A binder for this site on a putative integron gene cassette protein from Lysobacter antibioticus has to grip a surface made largely of loops, where acidic side chains, serines and exposed backbone lie among a few aromatic rings. Such polar groups are already well served by water, so a binder must offer them suitable partners in exchange.

The target sequence: MLMLPATVLTLLQVTDAEDAYQAIVDDEFVDEGQPCVFWVDWREDEQDIVLYVESILRTGSLHSEVVECGSELGYEMYISLFDRREQVPLVGDVADRHHALVTLNRILHPEHEIRWCVDSDGSDTLAFVVLPNSAWMEAEEQFPDAVRRRFGKIYGRPNLFTDSPSAIRASLNLSNGP

The starting design, a 70-residue minibinder: GIEYSPRFMNFIEELINSPDPEYYIERIKRARPSSPLGRMFQEASKQLSEEEFREYAREEYERYLREKAQ

Every structure here, and every gain, loss or lack of change, is an estimate from computation rather than a measurement. Each step alters the parent sequence, meaning the best design so far, and is compared with it. Substitutions are always in the binder.

## Step 1: R7V/E14L

What happens when R7V/E14L replaces two charges in the first helix with hydrocarbon? Binding is predicted to weaken sharply. In the parent sequence, R7 forms a salt bridge with target D121 and a hydrogen bond to the backbone of target L160, while E14 hydrogen-bonds to target S164 and S166 and pairs with target R169. Valine and leucine cannot supply these bonds, a likely reason why no reliable complex emerges.

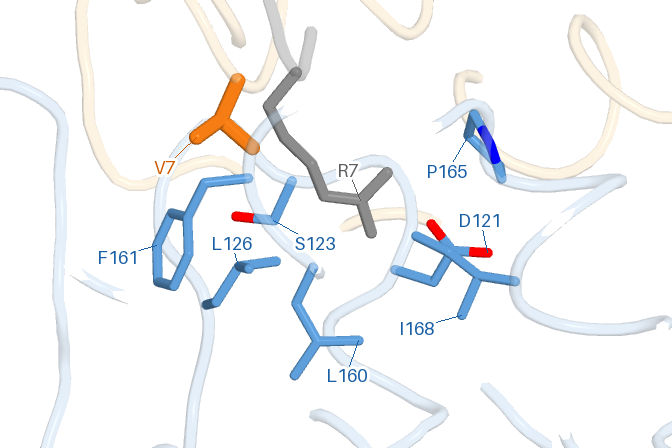
R7V near target D121, L160 and F161, with the old side chain gray, the new one orange and target residues blue. These views use one predicted model apiece and draw its polar contacts as dashes; only those that persist from model to model count as bonds in the text.

## Step 2: R7Y/E14R

How does the more polar pair R7Y/E14R fare? It is predicted to be strongly deleterious, and the binder's placement is uncertain. Tyrosine has no charge to offer target D121, and arginine at 14 would face the like charge of target R169. Either could be responsible.

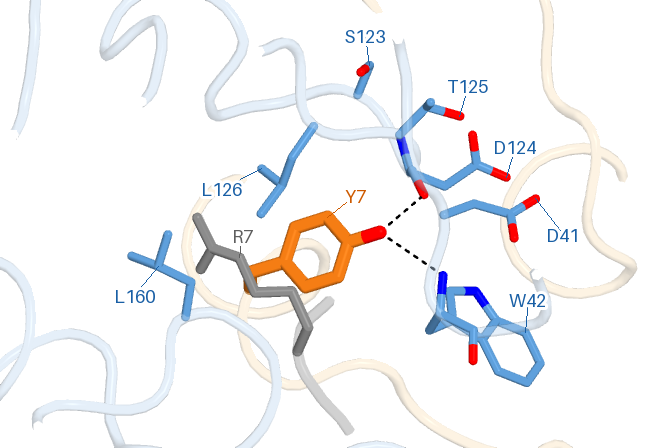
R7Y near target D124, L126 and L160.

## Step 3: F8I/E14R

What does F8I/E14R do, with R7 left in place? It is far inferior by the score, with no dependable arrangement of the chains. Binder F8 lies against target G122, S123 and D124. A branched isoleucine may cover that stretch less well than a flat ring, but its effect cannot be separated from the charge reversal.

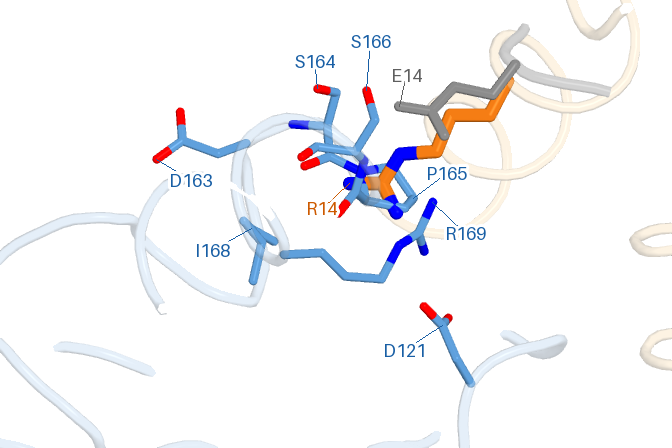
E14R laid onto the parent's pose, near target S164, S166 and R169.

## Step 4: E14R/R30K

What comes of E14R/R30K? The pair is predicted to be very harmful and yields no trustworthy complex. Binder R30 rests against target Y21 and hydrogen-bonds to the backbone of target D119; lysine keeps the charge but lacks the flat guanidinium group. E14R has now accompanied three different substitutions with similar results, which casts suspicion on it without isolating it.

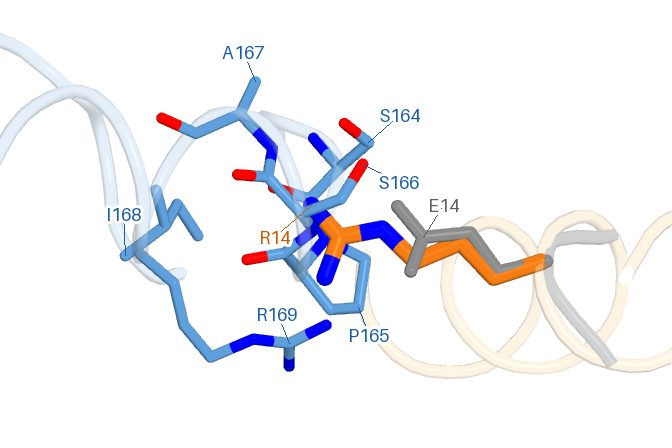
E14R laid onto the parent's pose, beside target P165, S166 and R169.

## Step 5: Y23S/S34K

What is the effect of Y23S/S34K? It is predicted to weaken binding, though less severely than the preceding pairs, and the pose is unresolved. Binder Y23 touches target G177 and P178, while S34 hydrogen-bonds to target D41, D124 and T125. Lysine might seem suited to these acids, yet it may be too long for a space that fits a hydroxyl. Serine at 23 also gives up nonpolar surface.

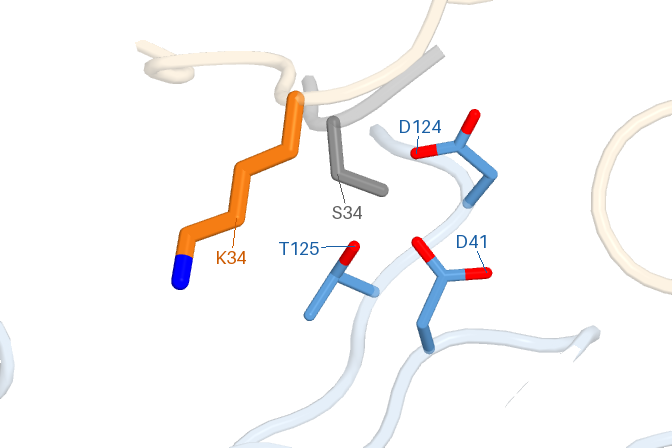
S34K laid onto the parent's pose, near target D41, D124 and T125.

## Step 6: R27Y/A31M

How does the design respond to R27Y/A31M? A large loss of binding is predicted, and no clear pose remains. Binder R27 only grazes target A17, D121 and G122, and A31 is just within reach of target Y21, G122 and S123. Such faint contacts explain little, though crowding or the lost positive charge could matter.

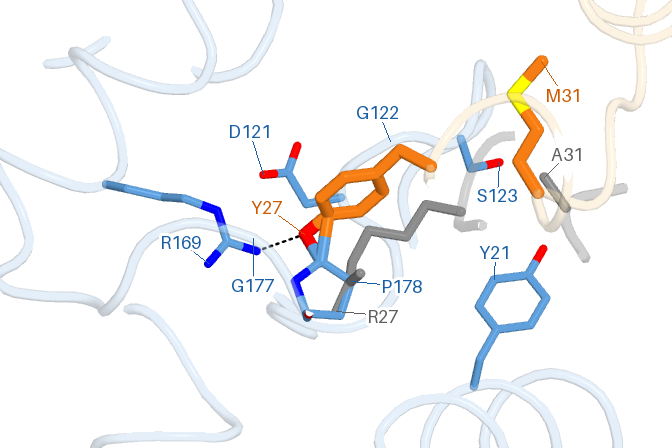
R27Y and A31M near target Y21, D121, G122 and S123.

## Step 7: E14Y

What does E14Y do alone? It is predicted to be highly deleterious, leaving the complex ill defined. This time the effect belongs to position 14. A bulky, neutral ring probably cannot reproduce the way the carboxylate accepts hydrogen bonds from target S164 and S166.

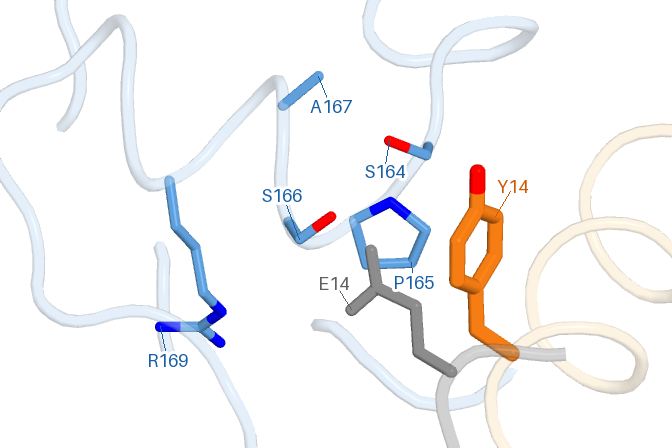
E14Y beside target S164, S166 and R169.

## Step 8: Y23V

What follows from Y23V in the second helix? It is predicted to strengthen binding, and the variant becomes the parent sequence. Valine keeps contact with target G177 but leaves P178. Binder Y24 and R27 gain hydrogen bonds to target N176, suggesting that the smaller residue lets the target's tail settle differently.

There are apparent costs. Binder R27 nears the like charge of target R169, E14 loses its salt bridge to that same arginine, and binder Y24 and R30 lose their contacts with target P178 and Y21, respectively.

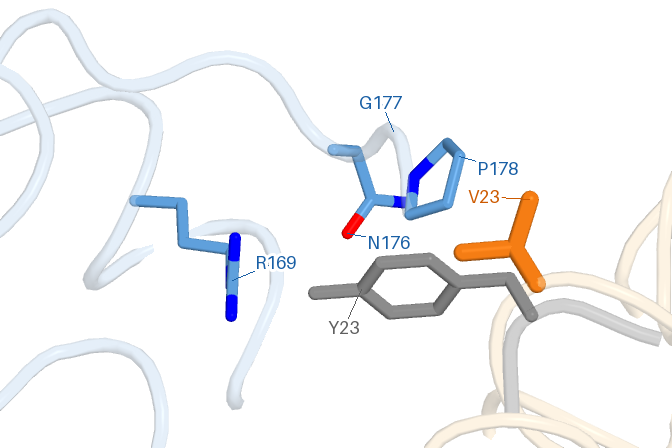
Y23V near target N176, G177 and P178.

## Step 9: R7K/P33G

What is the result of R7K/P33G? The variant is much inferior by the score and cannot be placed with confidence. Binder R7 bonds to target D121 and the L160 backbone while lying against target L126 and F161, a combination lysine may not manage. Binder P33 merely brushes target S123, but glycine could loosen its loop.

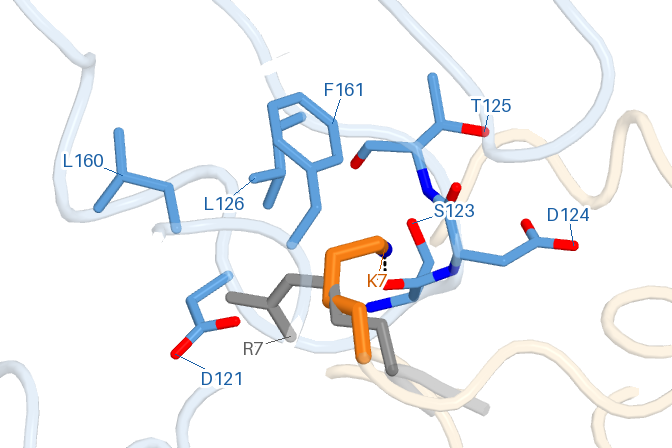
R7K near target D121, L126, L160 and F161.

## Step 10: E14D/G38D

How does E14D/G38D compare? It is predicted to be strongly beneficial, and both substitutions are carried forward. The shorter D14 keeps hydrogen bonds to the side chain and backbone of target S166 while giving up target S164 and P165. Where glycine had no steady contact, D38 meets target S123 and D124 and hydrogen-bonds to the D124 backbone, despite their like charges.

Binder R27 also settles against target D121, and A31 against target G122, while binder R32 loses a hydrogen bond to target Q22. A closer fit may explain the gain, but neither substitution can be credited alone.

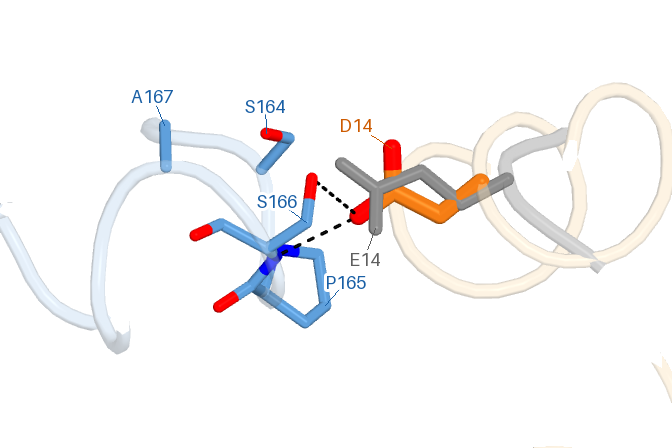
E14D beside target S164, P165 and S166.

## Step 11: R32F

What happens when R32F puts a ring near target Y21? Binding is predicted to weaken greatly. Phenylalanine keeps the backbone hydrogen bond and the contact with Y21, but loses arginine's contact with target V25, and binder D38 no longer rests against target D124. These modest changes hardly explain so large a drop; a positive charge may be useful on this acidic surface.

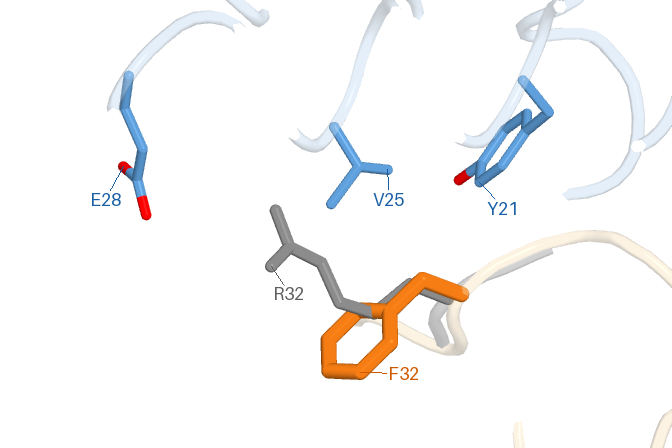
R32F near target Y21, V25 and E28.

## Step 12: Y4F/A31Y

What does Y4F/A31Y bring? It is predicted to be very harmful, with no credible pose. Binder Y4 only skims target W42, whereas A31 now sits against target Y21 and G122. Tyrosine may overfill the space of that methyl group, as methionine may have in step 6, though neither is tested alone.

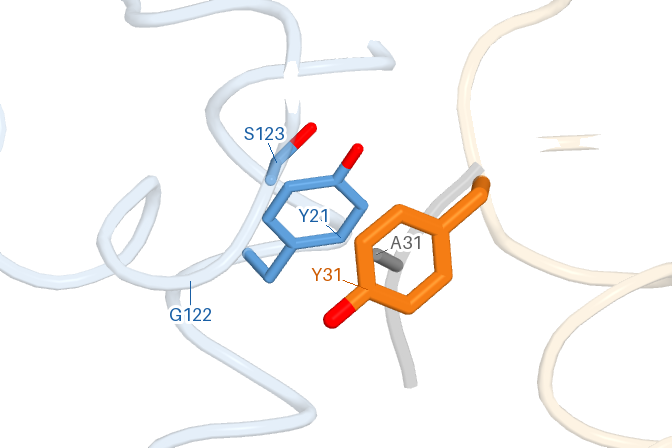
A31Y near target Y21, G122 and S123.

## Step 13: F11Y/R27Q

Where does F11Y/R27Q leave the design? It is far inferior by the score. Binder Y11 retains phenylalanine's contacts with target D121, G122 and P165. Q27, however, hardly reaches the target, losing arginine's salt bridge to D121 and hydrogen bonds to N176 and G177. Binder Y24 also lets go of target N176. This points toward position 27, although the added hydroxyl at 11 may contribute.

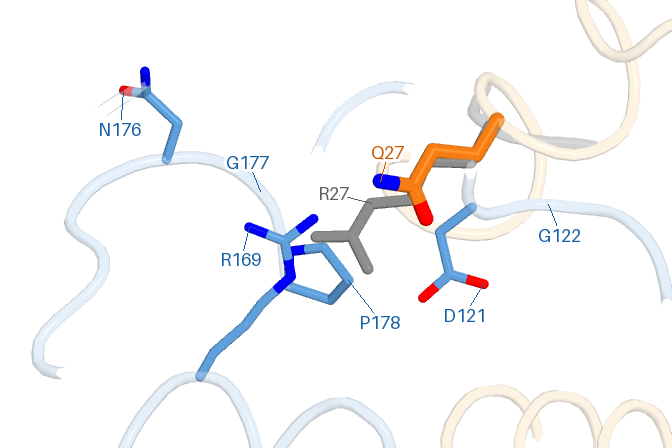
R27Q near target D121, R169, N176 and G177.

## Step 14: E3I/R7K

What is the outcome of E3I/R7K? A steep fall in binding is predicted, and the docking is uncertain. Binder E3 lies against target W42 and forms a salt bridge with target R43, which isoleucine cannot do. Lysine could still pair with target D121, but has fewer hydrogen-bond donors than arginine. Again, the effects are inseparable.

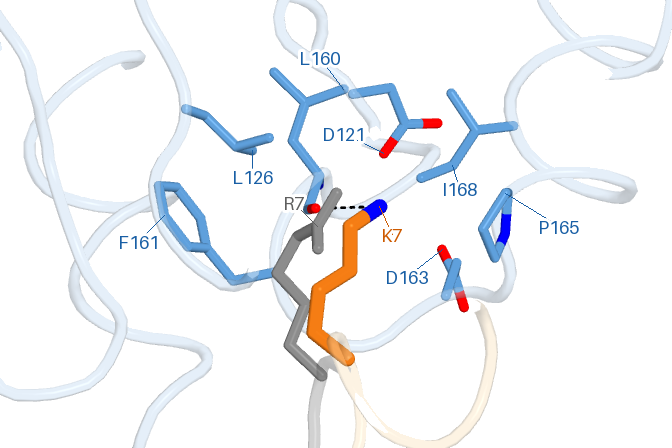
R7K among target D121, L126 and F161.

## Step 15: F8K/V23L

How does F8K/V23L perform? It is predicted to be strongly deleterious and gives no settled complex. Lysine offers a charge to target D124 but removes the ring covering target S123 and D124. Leucine also adds bulk where valine meets target G177, so either change might disturb the fit.

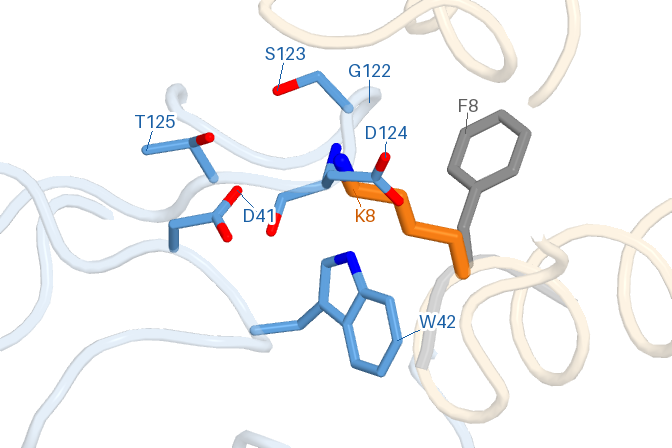
F8K laid onto the parent's pose, near target G122, S123 and D124.

## Step 16: F8Y/F11M

What does F8Y/F11M do to the first helix's contacts? The pair is predicted to be helpful and enters the parent sequence. Y8 keeps a ring against target S123 and D124, while M11 retains target G122 and P165 but leaves D121. Binder N10 gains contact with target S164, and binder V23 and E26 with target P178.

Meanwhile, binder R27 loses its bond to the target N176 backbone, and D38 loses its backbone bond and packing with target D124. Flexible methionine may allow better seating, but the two substitutions are not tested separately.

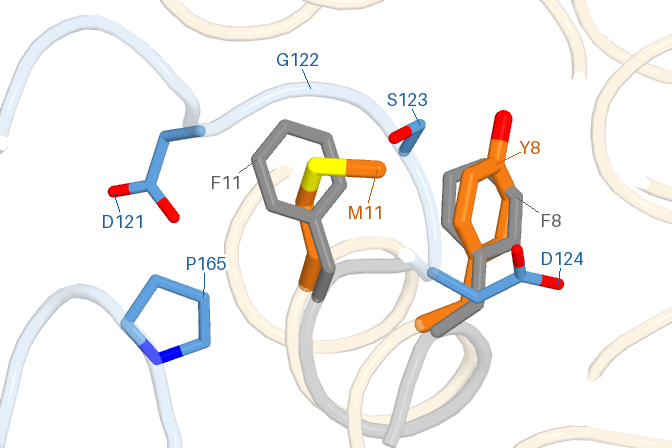
F8Y and F11M near target G122, S123, D124 and P165.

## Step 17: D14W

What is the effect of D14W? It is predicted to weaken binding severely, with no convincing pose. Tryptophan removes the carboxylate that hydrogen-bonds to target S166 and adds considerable bulk. Together with E14Y, this suggests that the position needs a compact hydrogen-bond acceptor.

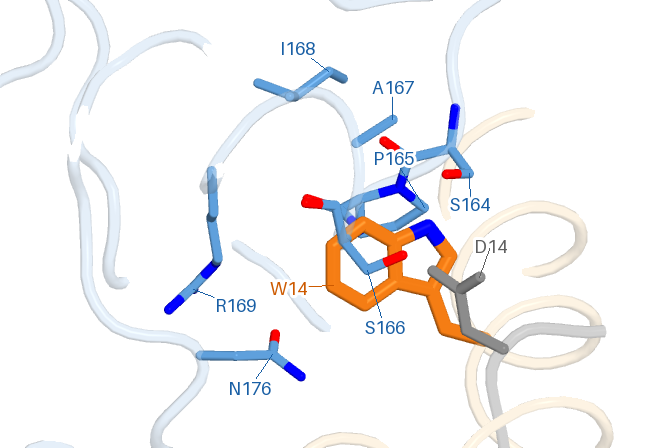
D14W laid onto the parent's pose, near target P165, S166 and R169.

## Step 18: Y4E/R27N

How does Y4E/R27N turn out? It is much inferior by the score, and its placement is doubtful. Binder Y4 has only a glancing contact with target W42, but R27 spans target D121, N176, G177 and P178. Asparagine is probably too short to do the same, and the added acid at 4 could also be unfavorable.

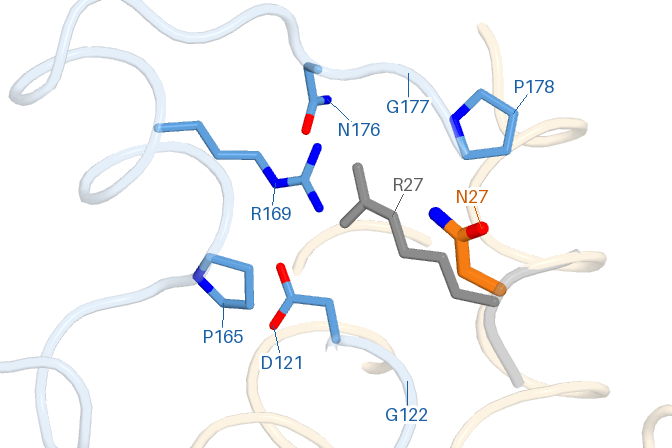
R27N laid onto the parent's pose, near target D121, N176 and P178.

## What this target wants

The best design comes from step 16 and carries F8Y/F11M/E14D/Y23V/G38D. It is predicted to bind far more strongly than the start, with a confidently modelled interface.

Its sequence: GIEYSPRYMNMIEDLINSPDPEVYIERIKRARPSSPLDRMFQEASKQLSEEEFREYAREEYERYLREKAQ

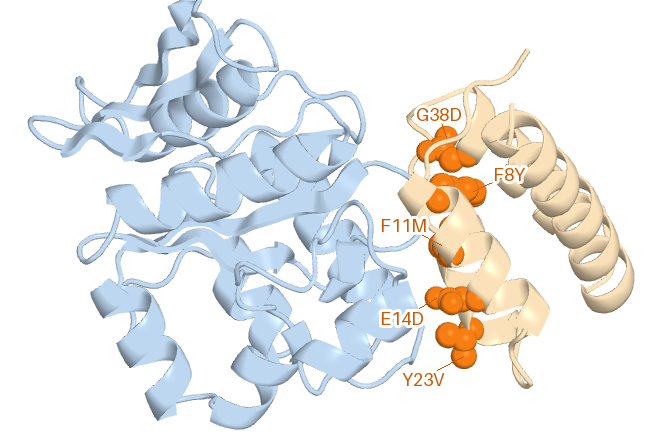
The whole final complex, with the target pale blue, the binder pale orange and side chains that differ from the start as orange spheres.

Along the binder's first helix, the predictions favor arginine at 7 for target D121 and the L160 backbone, an aromatic ring at 8 over target S123 and D124, a nonpolar residue such as methionine at 11 against target G122 and P165, and a carboxylate at 14 for target S166. Just before that helix, E3 pairs with target R43.

Farther along, they favor valine over tyrosine at 23, long arginines at 27, 30 and 32, and a small residue at 31. Binder S34 and S35 supply hydroxyls to target D124, and aspartate at 38 is favored in combination with D14.

The clearest changes to avoid are large rings at 14 and phenylalanine at 32, each predicted to be harmful alone. The predictions also disfavor replacing R7 or R27, enlarging A31, or putting lysine at 8 or 34, though that evidence comes only from paired substitutions.